# Editing a minibinder against a diphthamide synthase domain-containing protein

The target is a diphthamide synthase domain-containing protein from Candidatus Bathyarchaeota.

Target sequence: MRLAALFTGGKDSTYAAHLAEGVGELLYLVTMTPRREDSWMFHTVNIHLAPLVAEAYGVEHVSAPTSGEKERELQDLRRVLEGLDVDAVVSGAIASNYQRRRIDALCHELGLKHITPLWGRDSAELLREMLEAGLTIMVTGVAALGLDERWLGRLIDEEALRELVELNRRFGLDVCGDGGEMETLVLDAPWFRHRVEILEAEGLWDGMRGVYRISRAELRPKG

Starting binder: GEIERLQAEVARLIVELEAELKDTKNGFKRYQIKRALRIAKQRKGGMNAEDLKELIEFARRFL

Predicted structure:
């Protein structure tokens, strides 16, 4: 079974792609890049790094522009998928029925399977599993009560995981940030061919949200 | 005491956030106001003083 995985370079899409390699051959990592830059929407601030993370992962990367409009965005993804010789699409969806159903419908129309390896997983268990699997996860965006500018650029370790679990207890934070609380970039994993090194970045905080804007990064050999 | 005062402040902020939500068109700001309202309405009664202060500070950022 030949796979294309929707990919941002974040922890969810990266881990979903990895798990899907257990059921198929991962041929492409696919990134939809918004045409207009919105420097304070943290899921778009570092999307330009997705090709670099895909190169570190060691799988062919496909990048395509999109208008950012809901209806148009799905049509843009359709055009990309129609051009790929694959049998299934992988996504990092965990709990959003709306997001999952939109991709399900598109895949059904194209005769493709939709594989969602993370679906329905408990967020704390899932993040722990990612850490145990050896992902190096950097926090690149925060927008939730209890997450302040000190989280920007932080690597998620056991202490960070315990803090996120406590924030879930106190304020209902989704530990994986599935509600938009947190954005991430994966810098390394055991199956990566290279690791990503951040050379230049700045934390930007406006009182409502923070982003860790990365202006320069490179691939490095694994140890 | 302090907890009752902070809970009363949260109750006042709920009213202000609901009004602001009606006037706000920015999608990110709307999302954050809705998140603050959800926390304030569902969790206020179980928070200690430190948590209530953090919620108040967070909510005020959108007003």
């Amino acid at each position: 079974m030949r796979l294309a995985a929707l990919f941002t370079g974040g922890k969810d899409s990266t881990y979903a792609a990895h798990l899907a390699e257990g059921v198929g051959e991962l041929l492409y990592l696919v990134t939809m890049t918004p045409r207009r830059e919105d420097s304070w929407m943290f899921h778009t601030v570092n999307i330009h790094l997705a090709p670099l993370v895909a190169e570190a992962y060691g799988v062919e990367h496909v990048s395509a522009p999109t208008s950012g409009e809901k209806e148009r965005e799905l049509q843009d993804l359709r055009r990309v998928l129609e051009g790929l010789d694959v049998d299934a699409v992988v996504s990092g969806a965990i709990a959003s029925n709306y997001q999952r159903r939109r991709i399900d419908a598109l895949c059904h129309e194209l005769g493709l399977k939709h594989i969602t390896p993370l679906w329905g997983r408990d967020s704390a268990e899932l993040l722990r599993e990612m850490l145990e699997a050896g992902l190096t996860i950097m926090v690149t965006g925060v927008a939730a009560l209890g997450l302040d500018e000190r989280w920007l650029g932080r690597l998620i370790d056991e202490e960070a995981l315990r803090e996120l679990v406590e924030l879930n207890r106190r304020f209902g934070l989704d530990v994986c940030g599935d509600g938009g609380e947190m954005e991430t970039l994966v810098l390394d994993a055991p199956w990566f061919r290279h690791r990503v090194e951040i050379l230049e970045a700045e934390g930007l905080w406006d009182g409502m949200r923070g982003v860790y804007r990365i202006s320069r990064a490179e691939l490095r050999p694994k140890g | 005491g302090e907890i009752e005062r902070l809970q009363a402040e949260v109750a006042r902020l709920i009213v202000e956030l609901e009004a602001e939500l009606k006037d706000t068109k920015n999608g990110f700001k709307r999302y954050q106001i809705k998140r603050a309202l959800r926390i304030a309405k569902q969790r206020k009664g179980g928070m200690n003083a430190e948590d209530l202060k953090e919620l108040i500070e967070f909510a005020r950022r959108f007003l």

Nothing here has been measured: all structures and effects on binding are computed predictions.

## Helix 2 and the target's R170–F171 patch

Round 1. In the starting design, the first reference, R35 on binder helix 2 forms a salt bridge with target E181 and hydrogen-bonds to the G179 backbone. What does R to Q at position 35 do?

Result: The variant is a better predicted binder and becomes the reference. Q35 hydrogen-bonds to the backbone of target A143 and L145 and rests against A144, while binder Y31 gains contacts along target G179 to E181. The shorter amide probably suits the backbone groups beside it.

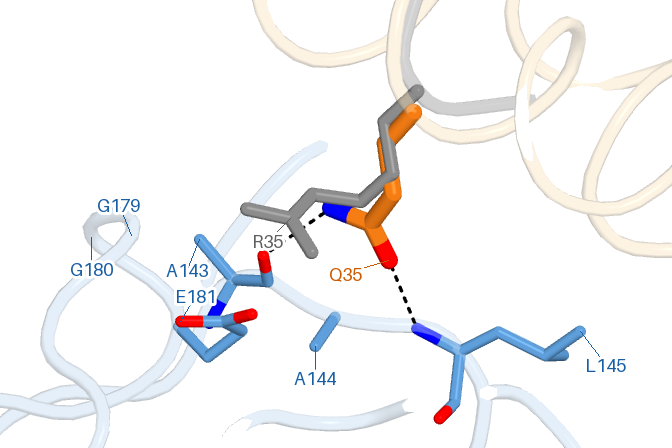
R to Q at position 35, with the old side chain gray, the new one orange, and target A143 to L145 and G179 to E181 blue. Throughout, dashed lines are the polar contacts of just the one model drawn; a bond that most other predictions lack is treated as absent in the text.

Round 2. D51, on binder helix 3, lies against target R170 and F171 and pairs with the arginine's charge. How does D to W at position 51 fare?

Result: It comes out far behind in the prediction and is dropped. The binder cannot be placed reliably, so its contacts are unknown. A bulky indole may simply not fit here.

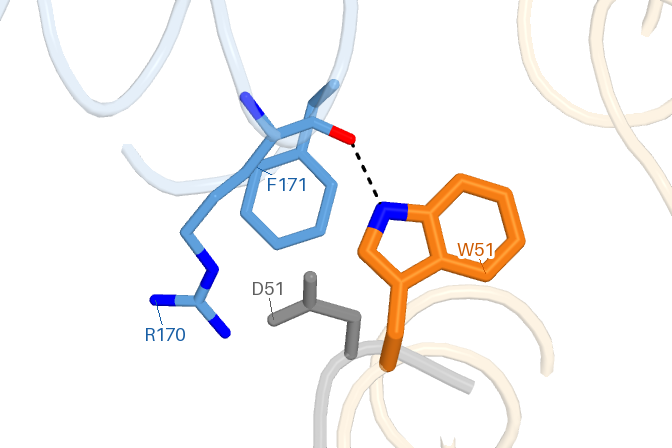
D to W at position 51, beside target R170 and F171.

Round 3. Binder R43 hydrogen-bonds to the backbone of target R169 and R170 and leans on F171. What follows from R to G at position 43?

Result: The design is predicted to bind more weakly, so R43 stays. G43 makes no lasting contact with the target. Glycine probably costs both cover for F171 and helix stability.

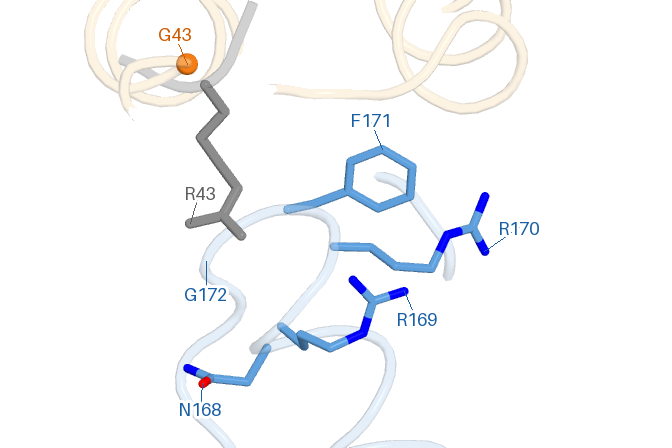
R to G at position 43, with target N168 to G172.

## The target loops around A143 and M208

Round 4. Binder F28, on helix 2, sits against target A143, M208 and R209. What happens with F to W at position 28?

Result: The modelled interface improves, and W28 joins the reference. It keeps A143 and R209, trades M208 for target W40, M41 and F42, and hydrogen-bonds to the W40 backbone. The larger ring system seems to help by reaching another loop.

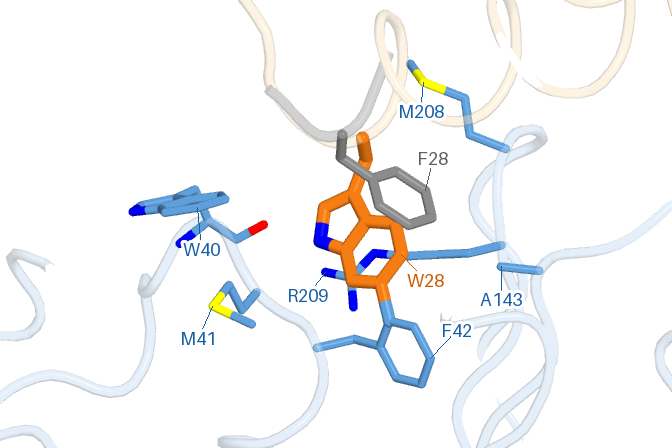
F to W at position 28, among target W40 to F42, A143, M208 and R209.

Round 5. Binder W28 now spans target W40 to F42, A143 and R209. How does W to I at position 28 compare?

Result: This is a much poorer predicted binder, and W28 is retained. I28 reaches only R209, and binder I39 loses touch with target F171. Hydrophobicity alone appears insufficient, since the order of tryptophan, phenylalanine and isoleucine follows side-chain size.

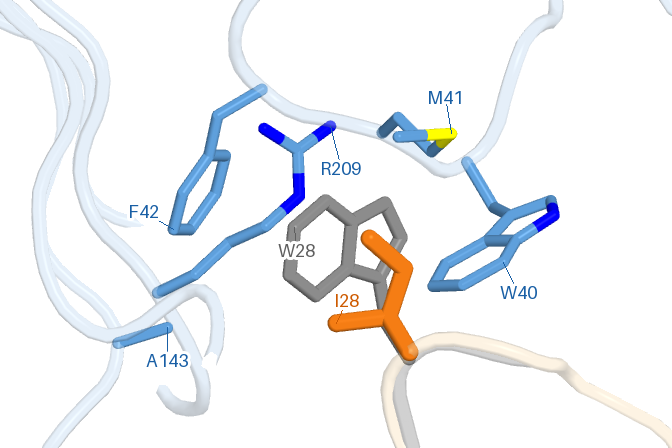
W to I at position 28, with target W40 to F42, A143 and R209.

Round 6. Binder Q32 touches target A143 and M208 and hydrogen-bonds to the latter's backbone, D51 pairs with target R170, and L55 meets target L145. What is the joint effect of Q to M at position 32, D to Q at position 51 and L to F at position 55?

Result: The modelled interface deteriorates, and none of the edits is kept. Each new residue keeps the same neighbours, but the hydrogen bond at 32 and salt bridge at 51 vanish. Binder K29 also leaves target M208, and R43 loses its bond to the target's R170 backbone. These losses may explain the decline, though no single edit can be blamed.

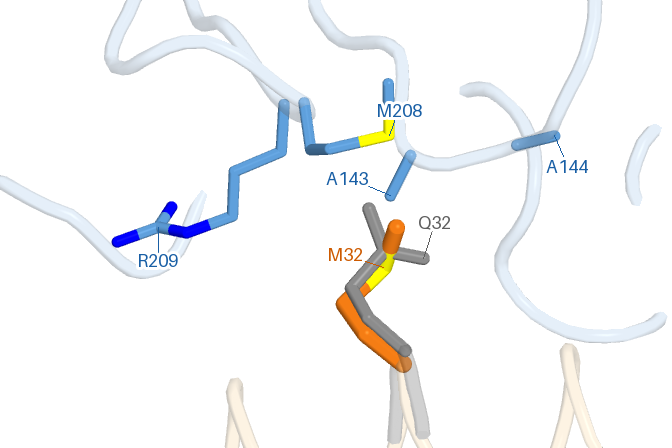
Q to M at position 32, with target A143, A144, M208 and R209.

Round 7. Binder F62, near the end of helix 3, rests on target M208. What does F to H at position 62 bring?

Result: The variant is predicted to bind far more weakly and is set aside. H62 still meets M208, but contacts shift elsewhere, with binder Q32 leaving target A143, for example. A polar ring may suit methionine less well, although the contacts do not explain so large a drop.

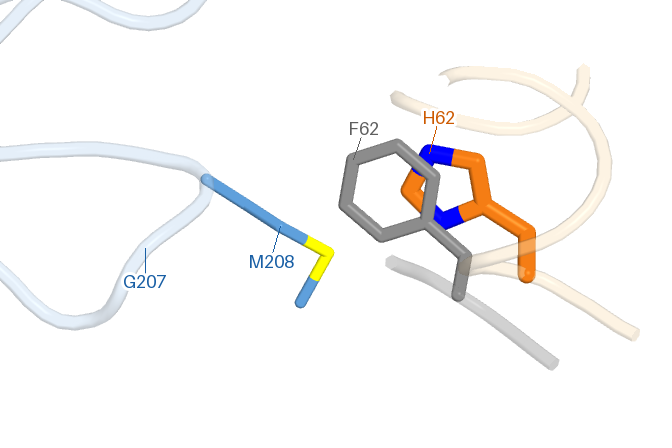
F to H at position 62, beside target G207 and M208.

Round 8. N26, in a binder loop, only grazes target M208. Does N to D at position 26 matter?

Result: It falls far behind in the prediction, so N26 remains. D26 has no stable target contact, and binder W28 and R43 lose hydrogen bonds to the target backbone. The new charge might disturb the loop, but the cause is unclear.

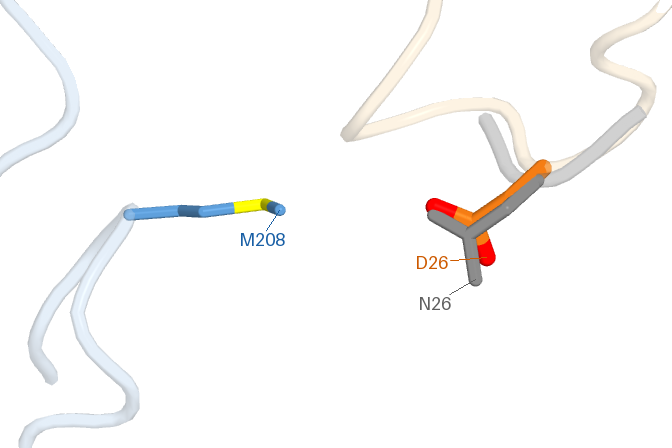
N to D at position 26, near target M208.

## Helix 3 beside target R170

Round 9. Binder E54 forms a salt bridge with target R170 and touches F171. What comes of E to D at position 54?

Result: Predicted binding is about the same, and the reference stands. D54 keeps the salt bridge but no longer reaches F171, suggesting that this contact adds little.

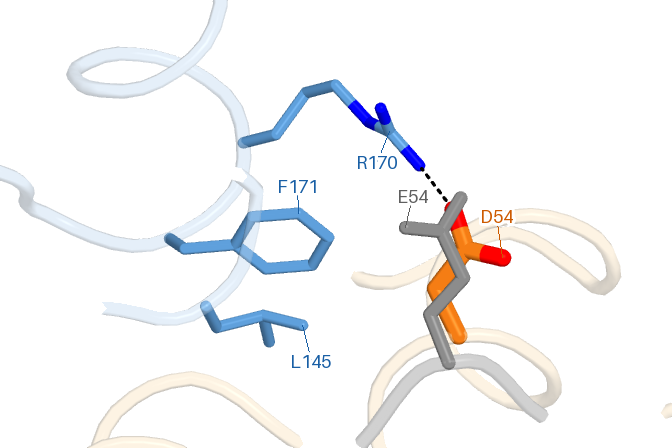
E to D at position 54, with target L145, R170 and F171.

Round 10. With binder E54 still engaging target R170 and F171, what about E to M at position 54?

Result: The two come out roughly level in the prediction, and E54 stays. M54 lies against target L145 and F171 without a salt bridge, so that charge pair looks dispensable. So does the bond from binder W28 to target W40, which also disappears.

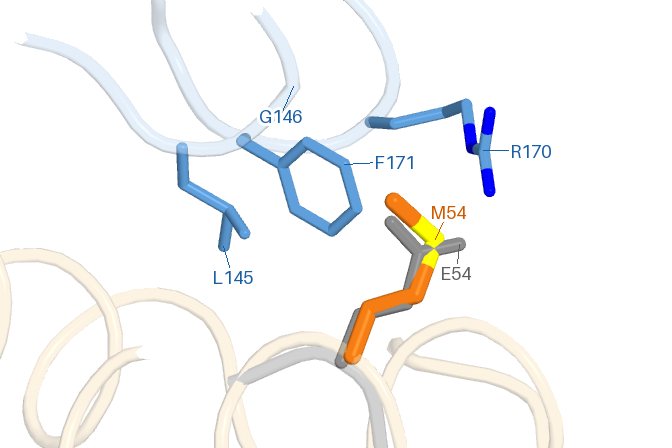
E to M at position 54, with target L145, G146, R170 and F171.

## Across the face of helices 2 and 3

Round 11. Binder Q32 contacts target A143 and M208, with a hydrogen bond to the M208 backbone. How does Q to F at position 32 turn out?

Result: The design is predicted to bind more tightly and becomes the reference. F32 gives up the hydrogen bond but nestles against A143, M208 and R209. Among other shifts, binder F58 now reaches target M208. An aromatic ring probably covers this surface more fully than the amide.

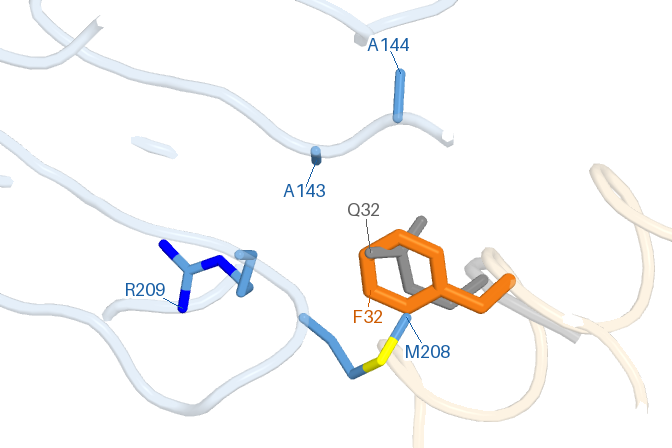
Q to F at position 32, with target A143, A144, M208 and R209.

Round 12. Binder K44 has no persistent target contact, L55 now just brushes target L145, and F62 lies on target M208. What happens when K to A at position 44, L to Y at position 55 and F to T at position 62 come together?

Result: The combination comes out ahead in the prediction, and all three edits carry forward. Y55 presses on L145, T62 only skims M208, and A44 stays clear of the target. Binder R43 gains a hydrogen bond to target N168. Fuller cover of L145 may help, but the edits' contributions cannot be separated. Despite round 7, position 62 evidently need not be aromatic in this setting.

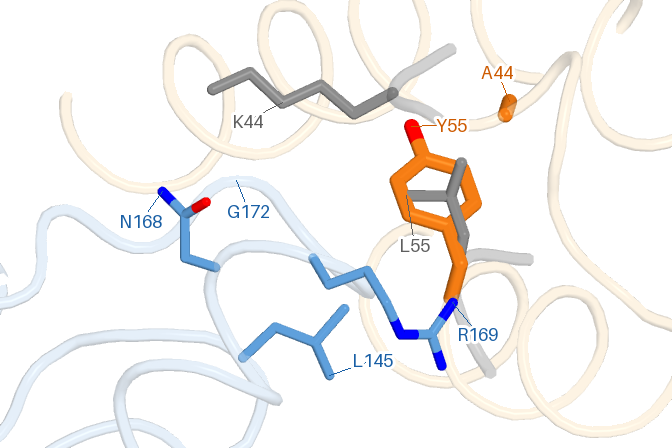
L to Y at position 55 and K to A at position 44, with target L145, N168, R169 and G172.

Round 13. Binder Q35 hydrogen-bonds to the target backbone at A143 and L145, Y55 covers L145, and R61 bonds to the target's G207 backbone and touches M208. What is the effect of Q to W at position 35, Y to A at position 55 and R to S at position 61?

Result: The variant is a far poorer predicted binder and is discarded. No dependable binding arrangement emerges. Tryptophan may crowd the target loop while the smaller residues remove support, but any of the three could be responsible.

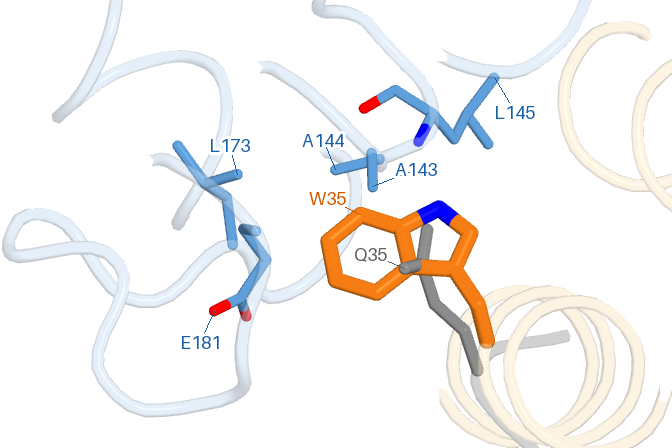
Q to W at position 35, laid onto the reference's pose, with target A143 to L145, L173 and E181.

## The target's R170–F171 edge

Round 14. Binder R43 hydrogen-bonds to target N168 and R169 and lies along R170 to G172. What does reversing its charge, with R to E at position 43, do?

Result: Predicted binding hardly changes, and the reference keeps R43. E43 loses those hydrogen bonds but still touches F171 and G172. Together with the glycine result, this suggests that reaching F171 matters more than charge.

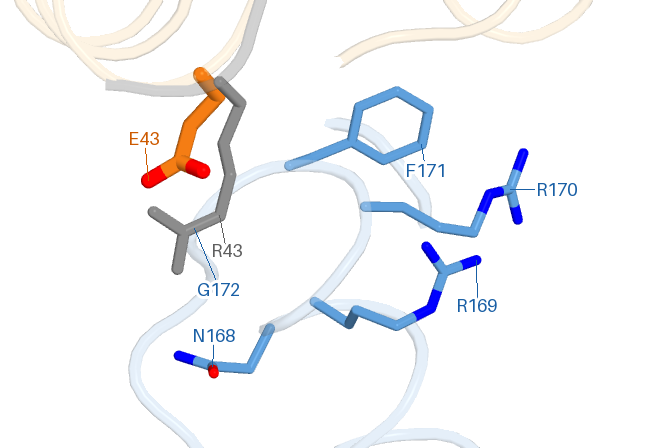
R to E at position 43, with target N168 to G172.

Round 15. Binder E54 now touches target L145 and F171 while pairing with R170. Where does E to N at position 54 land?

Result: It is about as good a predicted binder, and E54 is kept. N54 makes only glancing contact with those residues, which suggests that this position contributes little.

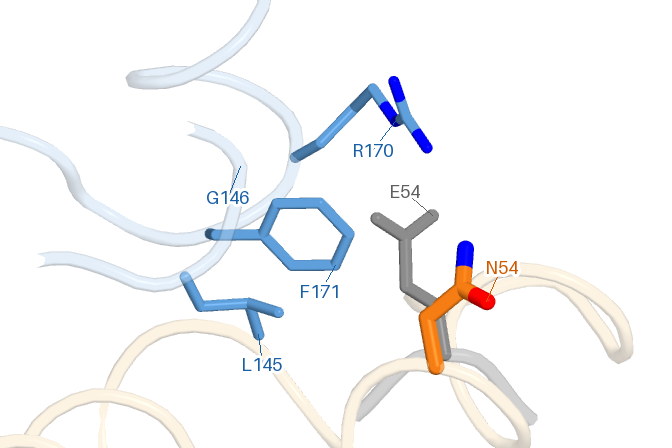
E to N at position 54, with target L145, G146, R170 and F171.

## The whole interface

The best design is the reference from round 12, a far better predicted binder than the start. It carries W28, F32, Q35, A44, Y55 and T62.

Final binder: GEIERLQAEVARLIVELEAELKDTKNGWKRYFIKQALRIAKQRAGGMNAEDLKEYIEFARRTL

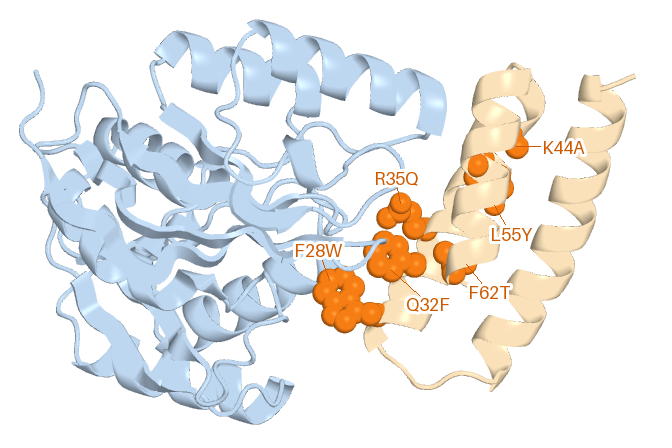
The final complex, with the target pale blue, the binder pale orange and side chains that differ from the start as orange spheres.

On binder helix 2, the predictions favor large aromatics: tryptophan at 28 against target F42, A143 and R209, and phenylalanine at 32 against A143, M208 and R209. They also favor glutamine at 35, bonding to the target backbone at A143 and L145. Position 43 appears to need a side chain that reaches target F171, with either charge accepted.

On helix 3, they favor keeping D51 beside target R170, while position 54 tolerates every replacement tried. Y55 on target L145 and R61 at target G207 belong to the best modelled interface, though neither is tested alone.

The predictions argue against isoleucine at 28, glycine at 43, tryptophan at 51 and histidine at 62, and also against aspartate at 26, even though that loop position scarcely meets the target.